# Substitutions in a minibinder against a Prasinovirus protein

The target is a resolvase/invertase-type recombinase catalytic domain-containing protein from Prasinovirus.

Target sequence: MQSIGEQLTERLEIGLKRYGHGVIVDSDTREWGTPENSWINMAVEEFLDGIIYVVADYIRKGRESEAGMSDLEKRYGPREADDNGLIMFITKNYNDMESPKHKMLLWNLFNMLLSCSRF

Starting binder sequence: SQEELVKIFQKFLLENGLTNEGLIDILFSLINGEELDEDSKEYLKKIREAFGEYVKDKGVSEEDVKKAVDEQISLLKDDLEDILGMISKYHN

Computed backbone of the complex, before any changes:
């Protein structure tokens, strides 16, 4: 129901409430852990999180499906204490992902990350 | 120089939006040590042809175009390997 513009406004308001000020572009981003003073470095961290979340959703939707498990999870093997290994395996096997939606989202995230690093 | 041609190719890719689905697939095939399928090979042929047309007025040989495309793909492969490594560390 909310437009993208409304959602962005809400995100800025959350930051304002949490930190007592809005975004200050001239801030040094290294205070938040980036290797350089770079807003693009800040964006890269968000894109990496995006990949993890898209893969996590792919896993969850596969487990909720009639088949009970996605194709790539079936290939990985037994459950571990957490899903980090499974997430990395699925990410590395992107070519074989059967879900068009998740594959398209990952495709866009990889392109954004490569644009940050190379272009 | 070859370095300059690779940078021109990078600009070409940026202006065309890292176009279409085939490049990411190629990079993952290379990372996984897999042979490129026919769709990926055709995609590379089309990219080389399009880039050759883009630089035709610069006196660049077809061999130099192929070298620049191959070098850029290798650089992008290395970048994608770095990205995969960053994702792995993020969960430690």
């Amino acid at each position: 129901m909310q437009s993208i513009g409304e959602q962005l406004t809400e995100r800025l308001e959350i930051g304002l409430k949490r930190y007592g000020h809005g975004v200050i572009v001239d801030s040094d981003t290294r205070e938040w852990g980036t290797p350089e003073n770079s807003w693009i470095n800040m964006a890269v961290e968000e894109f990496l999180d995006g990949i993890i979340y898209v893969v996590a959703d792919y896993i969850r939707k596969g487990r909720e499906s009639e088949a009970g498990m996605s194709d790539l999870e079936k290939r990985y093997g037994p459950r571990e204490a957490d899903d980090n290994g499974l997430i990395m395996f699925i990410t590395k096997n992107y070519n074989d992902m059967e879900s068009p939606k998740h594959k398209m989202l990952l495709w866009n995230l990889f392109n954004m990350l490569l644009s940050c690093s190379r272009f | 120089s070859q370095e300059e041609l690779v940078k021109i190719f990078q600009k070409f890719l940026l202006e065309n939006g890292l176009t279409n689905e085939g490049l990411i697939d190629i990079l993952f095939s290379l990372i996984n040590g897999e042979e490129l399928d026919e769709d990926s090979k055709e995609y590379l042929k089309k990219i080389r042809e399009a880039f050759g047309e883009y630089v035709k007025d610069k006196g660049v040989s077809e061999e130099d175009v192929k070298k620049a495309v191959d070098e850029q793909i290798s650089l992008l492969k290395d970048d994608l390997e770095d990205i995969l490594g960053m994702i792995s560390k993020y969960h430690n």

Every structure and binding outcome described here comes from computation rather than experiment.

Candidate 1. The predicted affinity conferred by Leu75 to Val and Asp79 to Ile, both in binder helix 4, trails that of the starting design. Leu75 rests against target Arg118, while Asp79 forms a salt bridge with that arginine and a hydrogen bond to target Ser117. The shorter Val75 loses contact, and Ile79 offers only packing against target Leu114 and Ser117. Losing both links to Arg118 may explain the decline, and the starting design remains the running best.

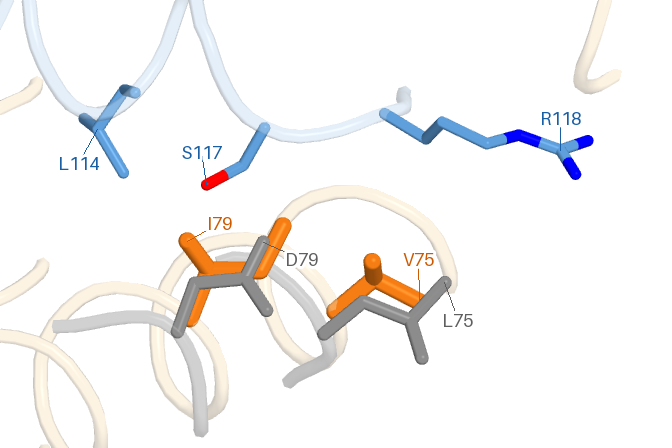
Asp79 to Ile and Leu75 to Val near target Leu114, Ser117 and Arg118, with old side chains gray, new ones orange and target residues blue. Only one of the repeated predictions is pictured each time, with dashes for its possible hydrogen bonds; the text goes by what most predictions agree on, which may be fewer bonds.

Candidate 2. With the running best as the baseline, Leu18 to Lys and Glu34 to Asp, both in binder loops, keep predicted affinity at about baseline. Leu18 lies against target Asn111 and Phe119, and Glu34 grazes target Asn95. Neither replacement keeps a steady contact, which suggests that these interactions contribute little. Neither substitution is kept.

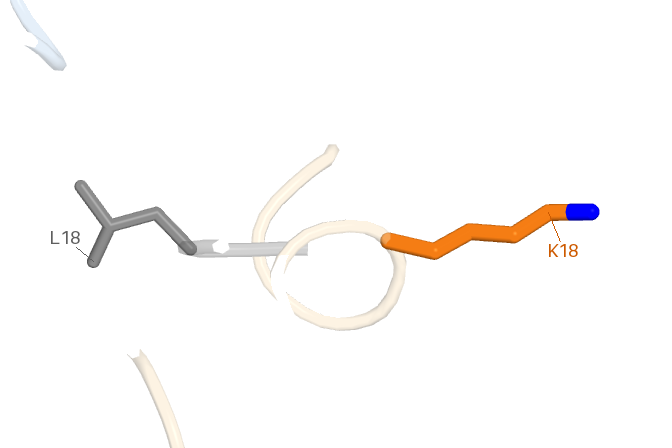
Leu18 to Lys, with the old binder laid onto the new pose and no target residue near enough to draw.

Candidate 3. With Tyr90 to Lys in binder helix 4, the modelled association with the target seems to improve. Tyrosine hydrogen-bonds to target Asp49 and leans on target Ile52. Lysine forms salt bridges with target Glu45 and Asp49, while its hydrocarbon stem lies along target Leu48 and Ile52. A flexible chain with a positive tip plausibly suits this patch, where acids border hydrophobic residues. Lys90 joins the running best.

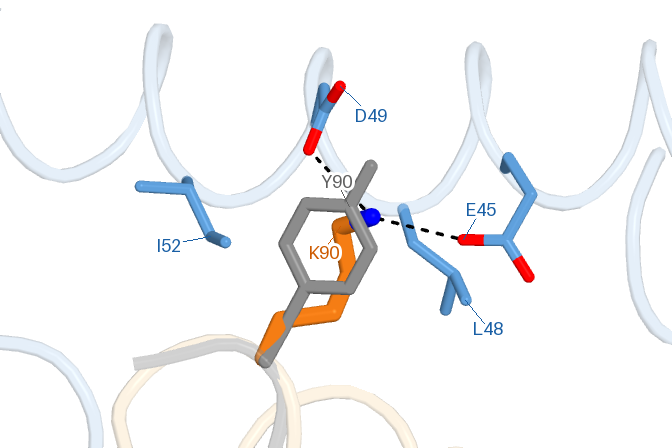
Tyr90 to Lys beside target Glu45, Leu48, Asp49 and Ile52.

Candidate 4. The predicted affinity conferred by Gln10 to Lys in binder helix 1 and Thr19 to Ile in the following loop exceeds that of the running best. Position 10 trades packing against target Phe119 for a hydrogen bond to target Ser117. Thr19 only brushes target Trp107, whereas Ile19 nestles against target Asn111 and Leu114 and makes a backbone hydrogen bond to Asn111. Nearby, binder Leu14 gains target Ser115, and both it and Leu18 leave Phe119. The larger hydrophobic side chain may seat the loop better, though either substitution could account for the gain. Both are carried forward.

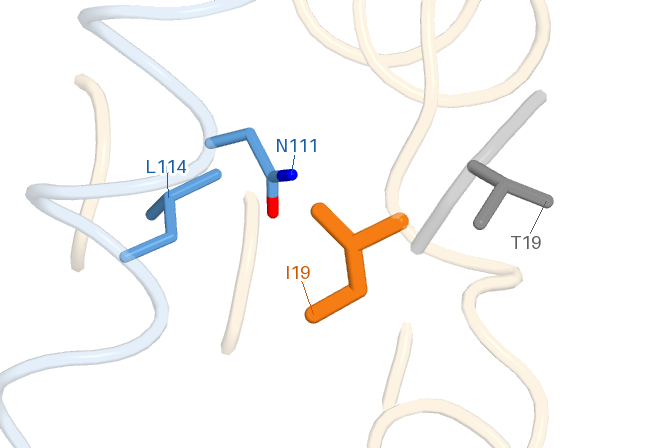
Thr19 to Ile beside target Asn111 and Leu114, with the old binder laid onto the new pose.

Candidate 5. Against the running best, Phe28 to Val in binder helix 2 sharply lowers predicted affinity. The phenylalanine ring sits against target Lys92, Tyr94 and Phe110. With valine, no reliable bound arrangement emerges, so there are no new contacts to compare. A small, branched side chain probably cannot fill the space beside those aromatic residues. Phe28 stays.

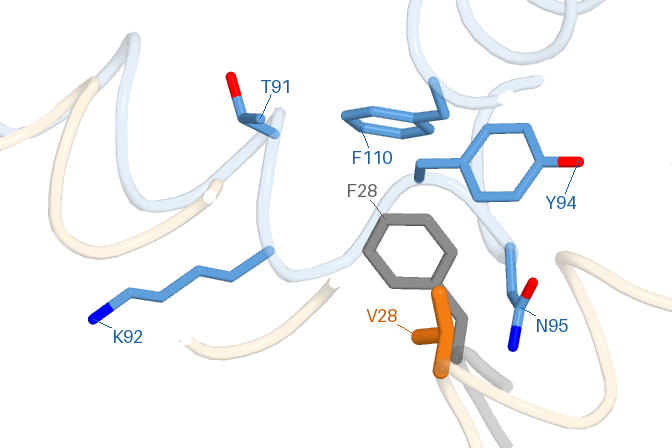
Phe28 to Val with target Thr91, Lys92, Tyr94, Asn95 and Phe110.

Candidate 6. With Ser29 to Asp in binder helix 2 and Glu34 to Ala in the next loop, the modelled association seems to hold. Aspartate preserves the serine's hydrogen bond to target Asn95. Alanine removes a negative charge close to target Asp96 and makes no steady contact itself. Relieving that repulsion might be expected to help, but the pair brings no clear benefit and is set aside.

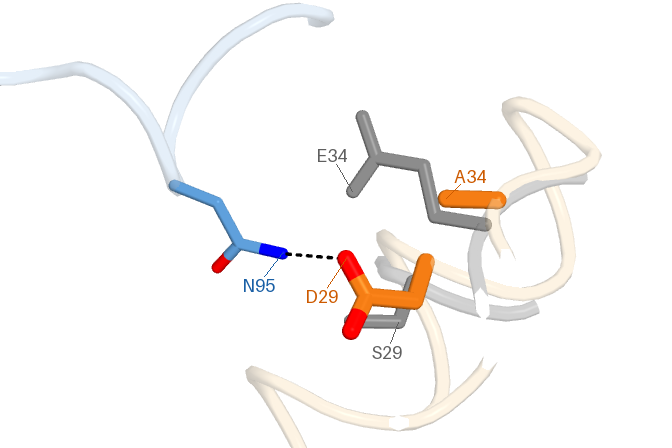
Ser29 to Asp and Glu34 to Ala, shown with target Asn95.

Candidate 7. The predicted affinity conferred by Ile19 to Thr in the binder loop and Ser88 to Pro in helix 4 falls far below that of the running best. Threonine gives up the backbone hydrogen bond to target Asn111 and the packing against target Leu114, and only skims target Asn111 and Trp107. Proline still touches target Met88, as serine does, but it lacks the backbone amide hydrogen that a helix uses. A looser loop, a strained helix or both could be responsible. Both substitutions are dropped.

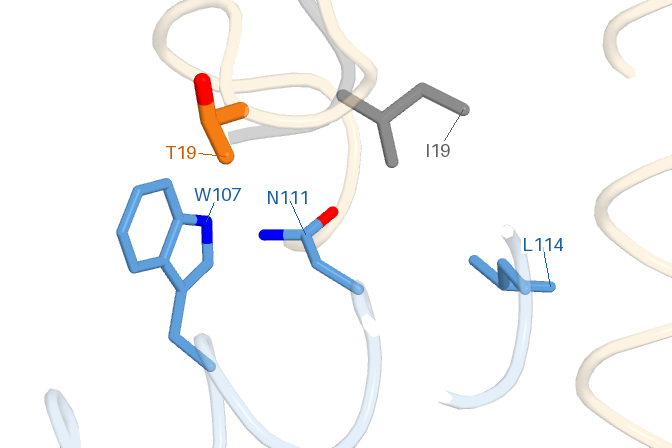
Ile19 to Thr near target Trp107, Asn111 and Leu114.

Candidate 8. Relative to the running best, Asp25 to Asn in binder helix 2 and Leu80 to Gln in helix 4 leave predicted affinity about level. Asn25 loses the hydrogen bond to target Tyr94 but retains the backbone one to target Asn95. Gln80 meets target Phe110 as leucine does, suggesting that a polar side chain of similar size can serve here. The running best is unchanged.

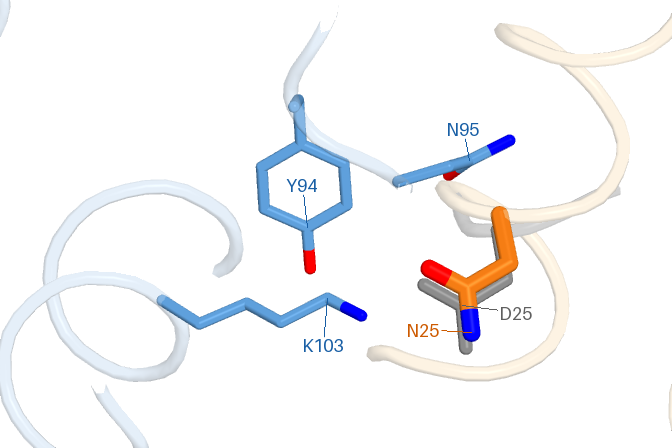
Asp25 to Asn with target Tyr94, Asn95 and Lys103.

Candidate 9. With Ile24 to Val and Phe28 to Tyr, both in binder helix 2, the modelled association seems to deteriorate severely. Ile24 normally fits against target Tyr94, Trp107 and Phe110, and Phe28 adjoins it on Tyr94 and Phe110. The altered binder cannot be placed on the target with confidence. Removing a methyl group and adding a hydroxyl are small changes, so this aromatic patch may demand a close fit, although their separate effects are unknown. Neither is kept.

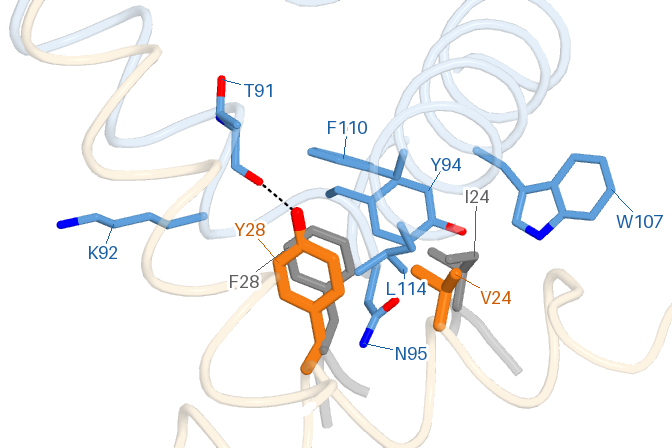
Phe28 to Tyr and Ile24 to Val with target Thr91, Lys92, Tyr94, Asn95, Trp107, Phe110 and Leu114.

Candidate 10. The predicted affinity conferred by Ile19 to Gln in the binder loop and His91 to Tyr in helix 4 trails that of the running best. Gln19 keeps the backbone hydrogen bond and packing with target Asn111 but loses target Leu114. Tyr91 still touches target Ile52 and Asn84 and extends to target Ile87 and Met88, but lacks the histidine's backbone hydrogen bond to Asn84. The broader contact apparently does not repay the losses, and the pair is discarded.

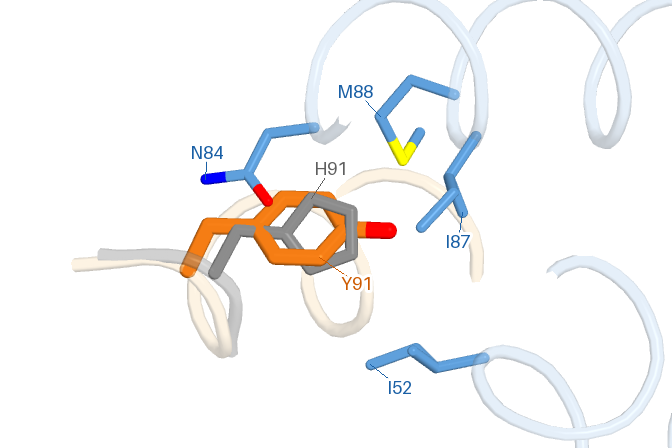
His91 to Tyr among target Ile52, Asn84, Ile87 and Met88.

Candidate 11. Compared with the running best, Ser29 to Thr in binder helix 2 and Tyr43 to Phe in helix 3 keep predicted affinity near baseline. Threonine supplies a hydroxyl and maintains the hydrogen bond to target Asn95, while neither residue at 43 steadily touches the target. Binder Asn32 loses its hydrogen bond to the backbone of target Lys92 at little apparent cost. Neither substitution is adopted.

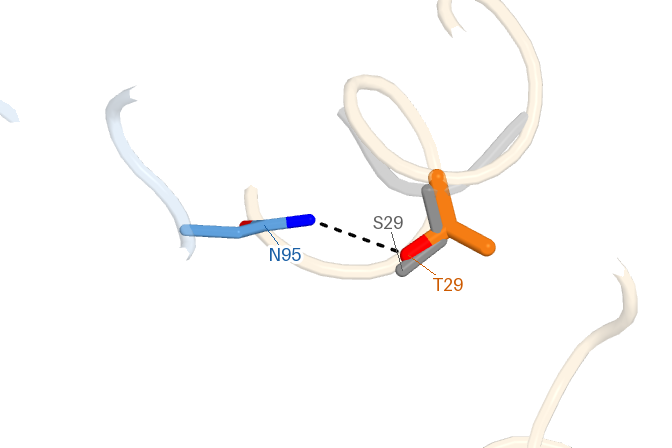
Ser29 to Thr beside target Asn95.

Candidate 12. With Leu80 to Tyr in binder helix 4, the modelled association seems to deteriorate greatly. Leucine abuts target Phe110, whereas the tyrosine variant yields no dependable bound structure. Since glutamine is tolerated here in candidate 8, the bulk and rigidity of the ring are likelier problems than its polar hydroxyl. Leu80 stays.

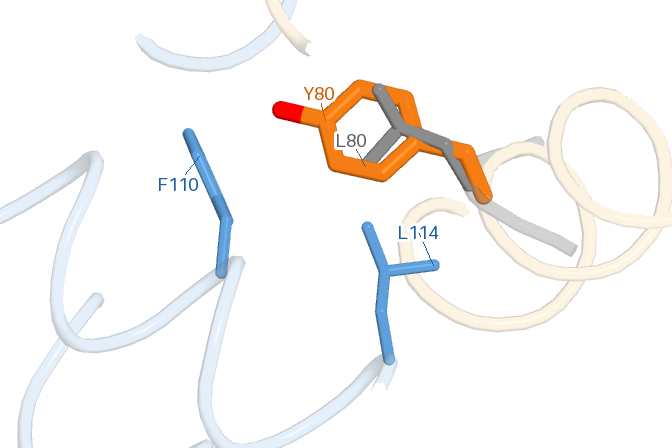
Leu80 to Tyr near target Phe110 and Leu114.

Candidate 13. The predicted affinity conferred by Lys10 to Gln and Lys90 to Tyr, which restore the binder's starting residues, is below that of the running best. Gln10 exchanges the hydrogen bond to target Ser117 for packing against target Arg118 and Phe119. Tyr90 hydrogen-bonds to target Asp49 but forfeits the salt bridges to target Glu45 and Asp49. Binder Asp79 regains its salt bridge with Arg118, apparently without making up the difference. The result agrees with candidate 3, though it does not isolate Lys10. Both lysines remain.

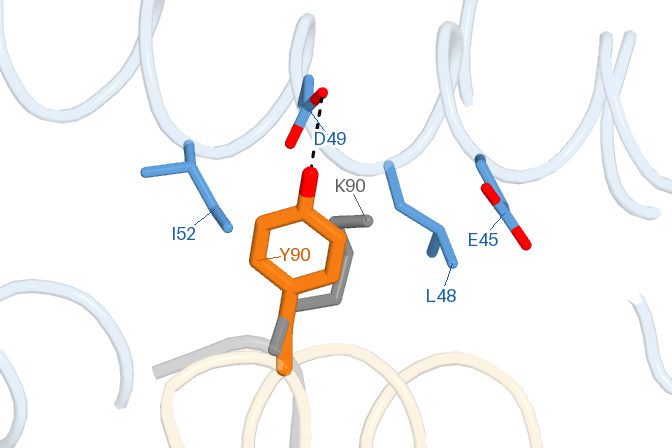
Lys90 to Tyr beside target Glu45, Leu48, Asp49 and Ile52.

Candidate 14. With the running best as the baseline, Lys11 to Arg in binder helix 1 leaves predicted affinity essentially unchanged. Neither side chain holds a steady contact with the target, and the positive charge is conserved, so little effect is expected. Lys11 is retained.

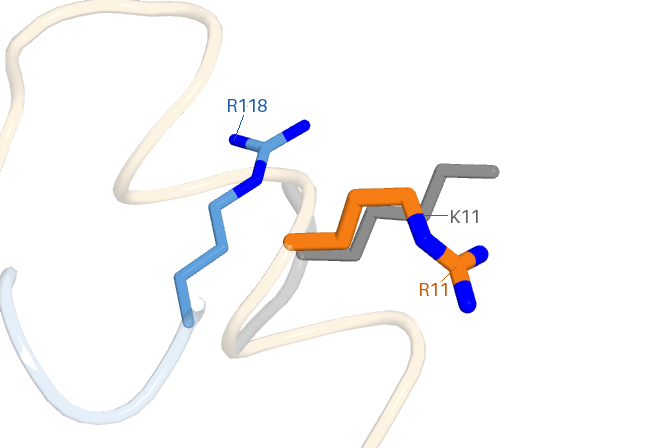
Lys11 to Arg, shown with target Arg118.

Candidate 15. With Leu14 to Ile in binder helix 1 and Asp79 to Gln in helix 4, the modelled association seems to improve. Ile14 keeps the leucine's contact with target Ser115 but releases target Arg118. In the running best, Asp79 has no salt bridge and only grazes target Leu114, whereas the longer, neutral glutamine lies against target Phe119. Binder Lys10 also gains a hydrogen bond to the backbone of Leu114. The pair may fit the target's C-terminal end better, though neither can be credited alone. Both enter the running best.

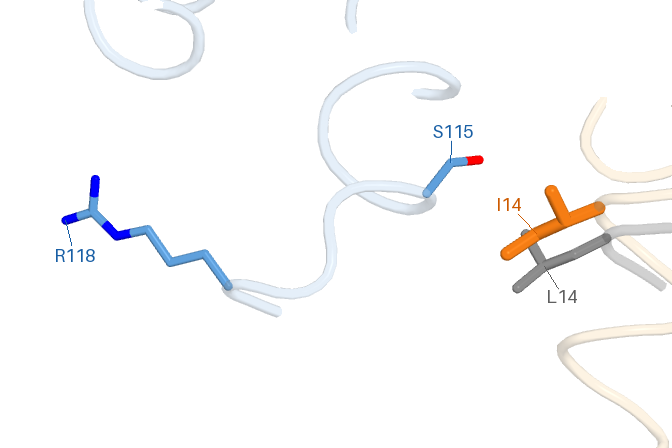
Leu14 to Ile near target Ser115 and Arg118.

Candidate 16. The predicted affinity conferred by Val6 to Ala in binder helix 1 and Asp25 to Ser in helix 2 roughly equals that of the running best. Position 6 has no steady target contact in either form. Ser25 loses the hydrogen bond to target Tyr94, but keeps the backbone bond to target Asn95 and also hydrogen-bonds to it through the side chain. As in candidate 8, the acid at 25 appears dispensable. Neither substitution is kept.

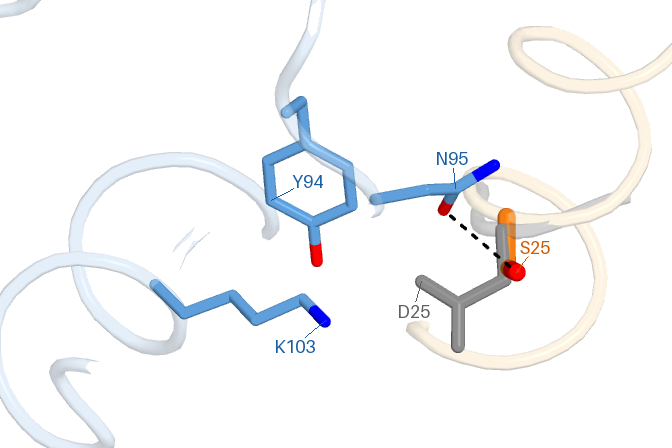
Asp25 to Ser with target Tyr94, Asn95 and Lys103.

Candidate 17. Against the running best, Ile24 to Val in binder helix 2 and Ser88 to Ala in helix 4 lower predicted affinity. Val24 still meets target Tyr94, Trp107 and Phe110, and Ala88 still meets target Met88, so these contacts do not explain the decline. Valine may fill its site less snugly. Elsewhere, binder Asn20 leaves Trp107 and binder His91 loses its backbone hydrogen bond to target Asn84, but both also happen in candidate 16 without clear cost. The pair is dropped.

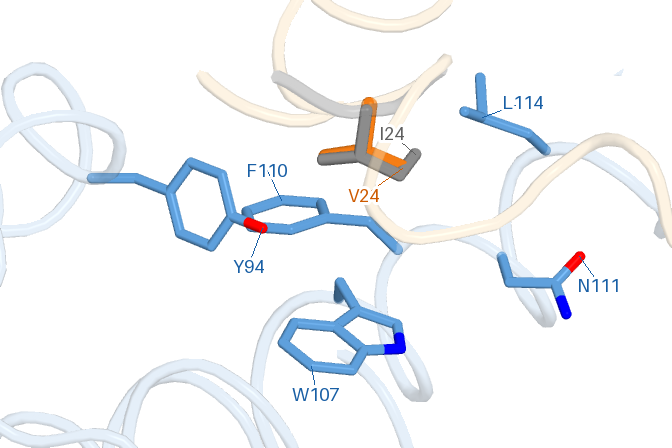
Ile24 to Val with target Tyr94, Trp107, Phe110, Asn111 and Leu114.

Candidate 18. With Glu21 to Met and Ile24 to Leu, both in binder helix 2, the modelled association seems to deteriorate sharply. Met21 touches target Trp107 as glutamate does, and Leu24 keeps target Tyr94, Trp107 and Phe110. Binder Lys10 loses a hydrogen bond to the backbone of target Phe119, and binder Asp25 loses its bond to Tyr94. These changes hardly account for so large a drop. Leucine's different branching may fit poorly, but methionine could also contribute. Neither is kept.

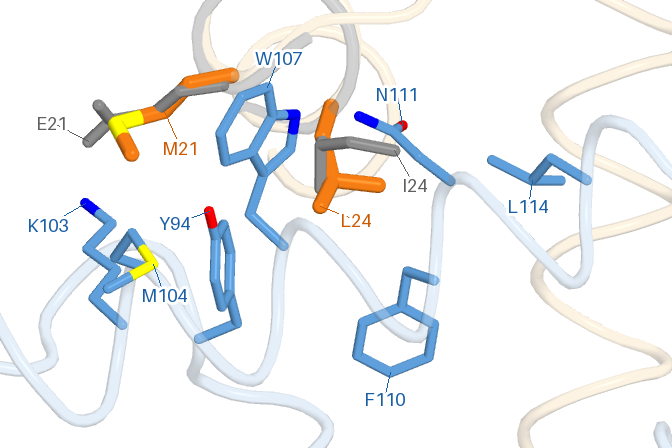
Ile24 to Leu and Glu21 to Met with target Tyr94, Lys103, Met104, Trp107, Phe110, Asn111 and Leu114.

The best design overall is candidate 15, which carries Gln10 to Lys, Leu14 to Ile, Thr19 to Ile, Asp79 to Gln and Tyr90 to Lys. It is predicted to bind far better than the starting design, with a confidently modelled interface.

Final binder sequence: SQEELVKIFKKFLIENGLINEGLIDILFSLINGEELDEDSKEYLKKIREAFGEYVKDKGVSEEDVKKAVDEQISLLKDQLEDILGMISKKHN

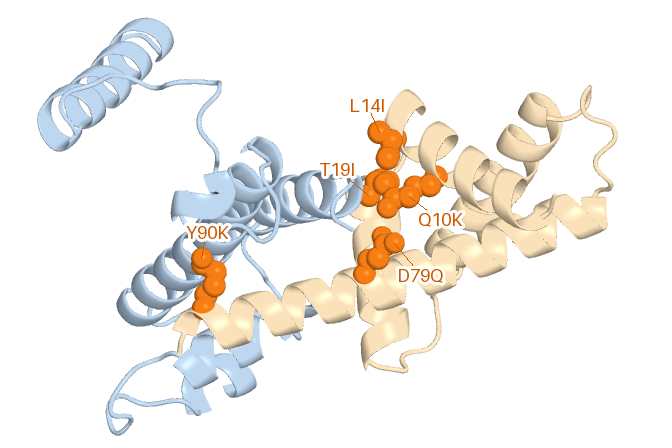
The whole final complex, with the target pale blue, the binder pale orange and side chains that differ from the start as orange spheres.

The predictions favor a closely fitted hydrophobic center on target Tyr94, Trp107 and Phe110, supplied by binder Ile24, Phe28 and Leu80. Shrinking Phe28 or putting a bulky ring at 80 is strongly disfavored. Every candidate that alters Ile24 also fares worse, though always alongside another substitution. Binder Ile83, Met86 and Ile87 extend the hydrophobic surface along helix 4 but are not varied here.

Beside target Glu45 and Asp49, the predictions favor a long, positive side chain at binder position 90, the only gain traced to a single substitution. Along the target's C-terminal stretch, from Asn111 to Phe119, they favor binder Lys10 with a hydrophobic Ile19, and Ile14 with a neutral, polar Gln79, each supported as a pair. Candidates with a polar residue in place of Ile19, proline or alanine at 88, tyrosine at 91, or Val75 with Ile79 fare worse, again in combination. Binder positions 25 and 29 accept several small polar side chains that maintain hydrogen bonding to target Asn95, while the substitutions tried at 6, 11, 18, 34 and 43 appear to matter little.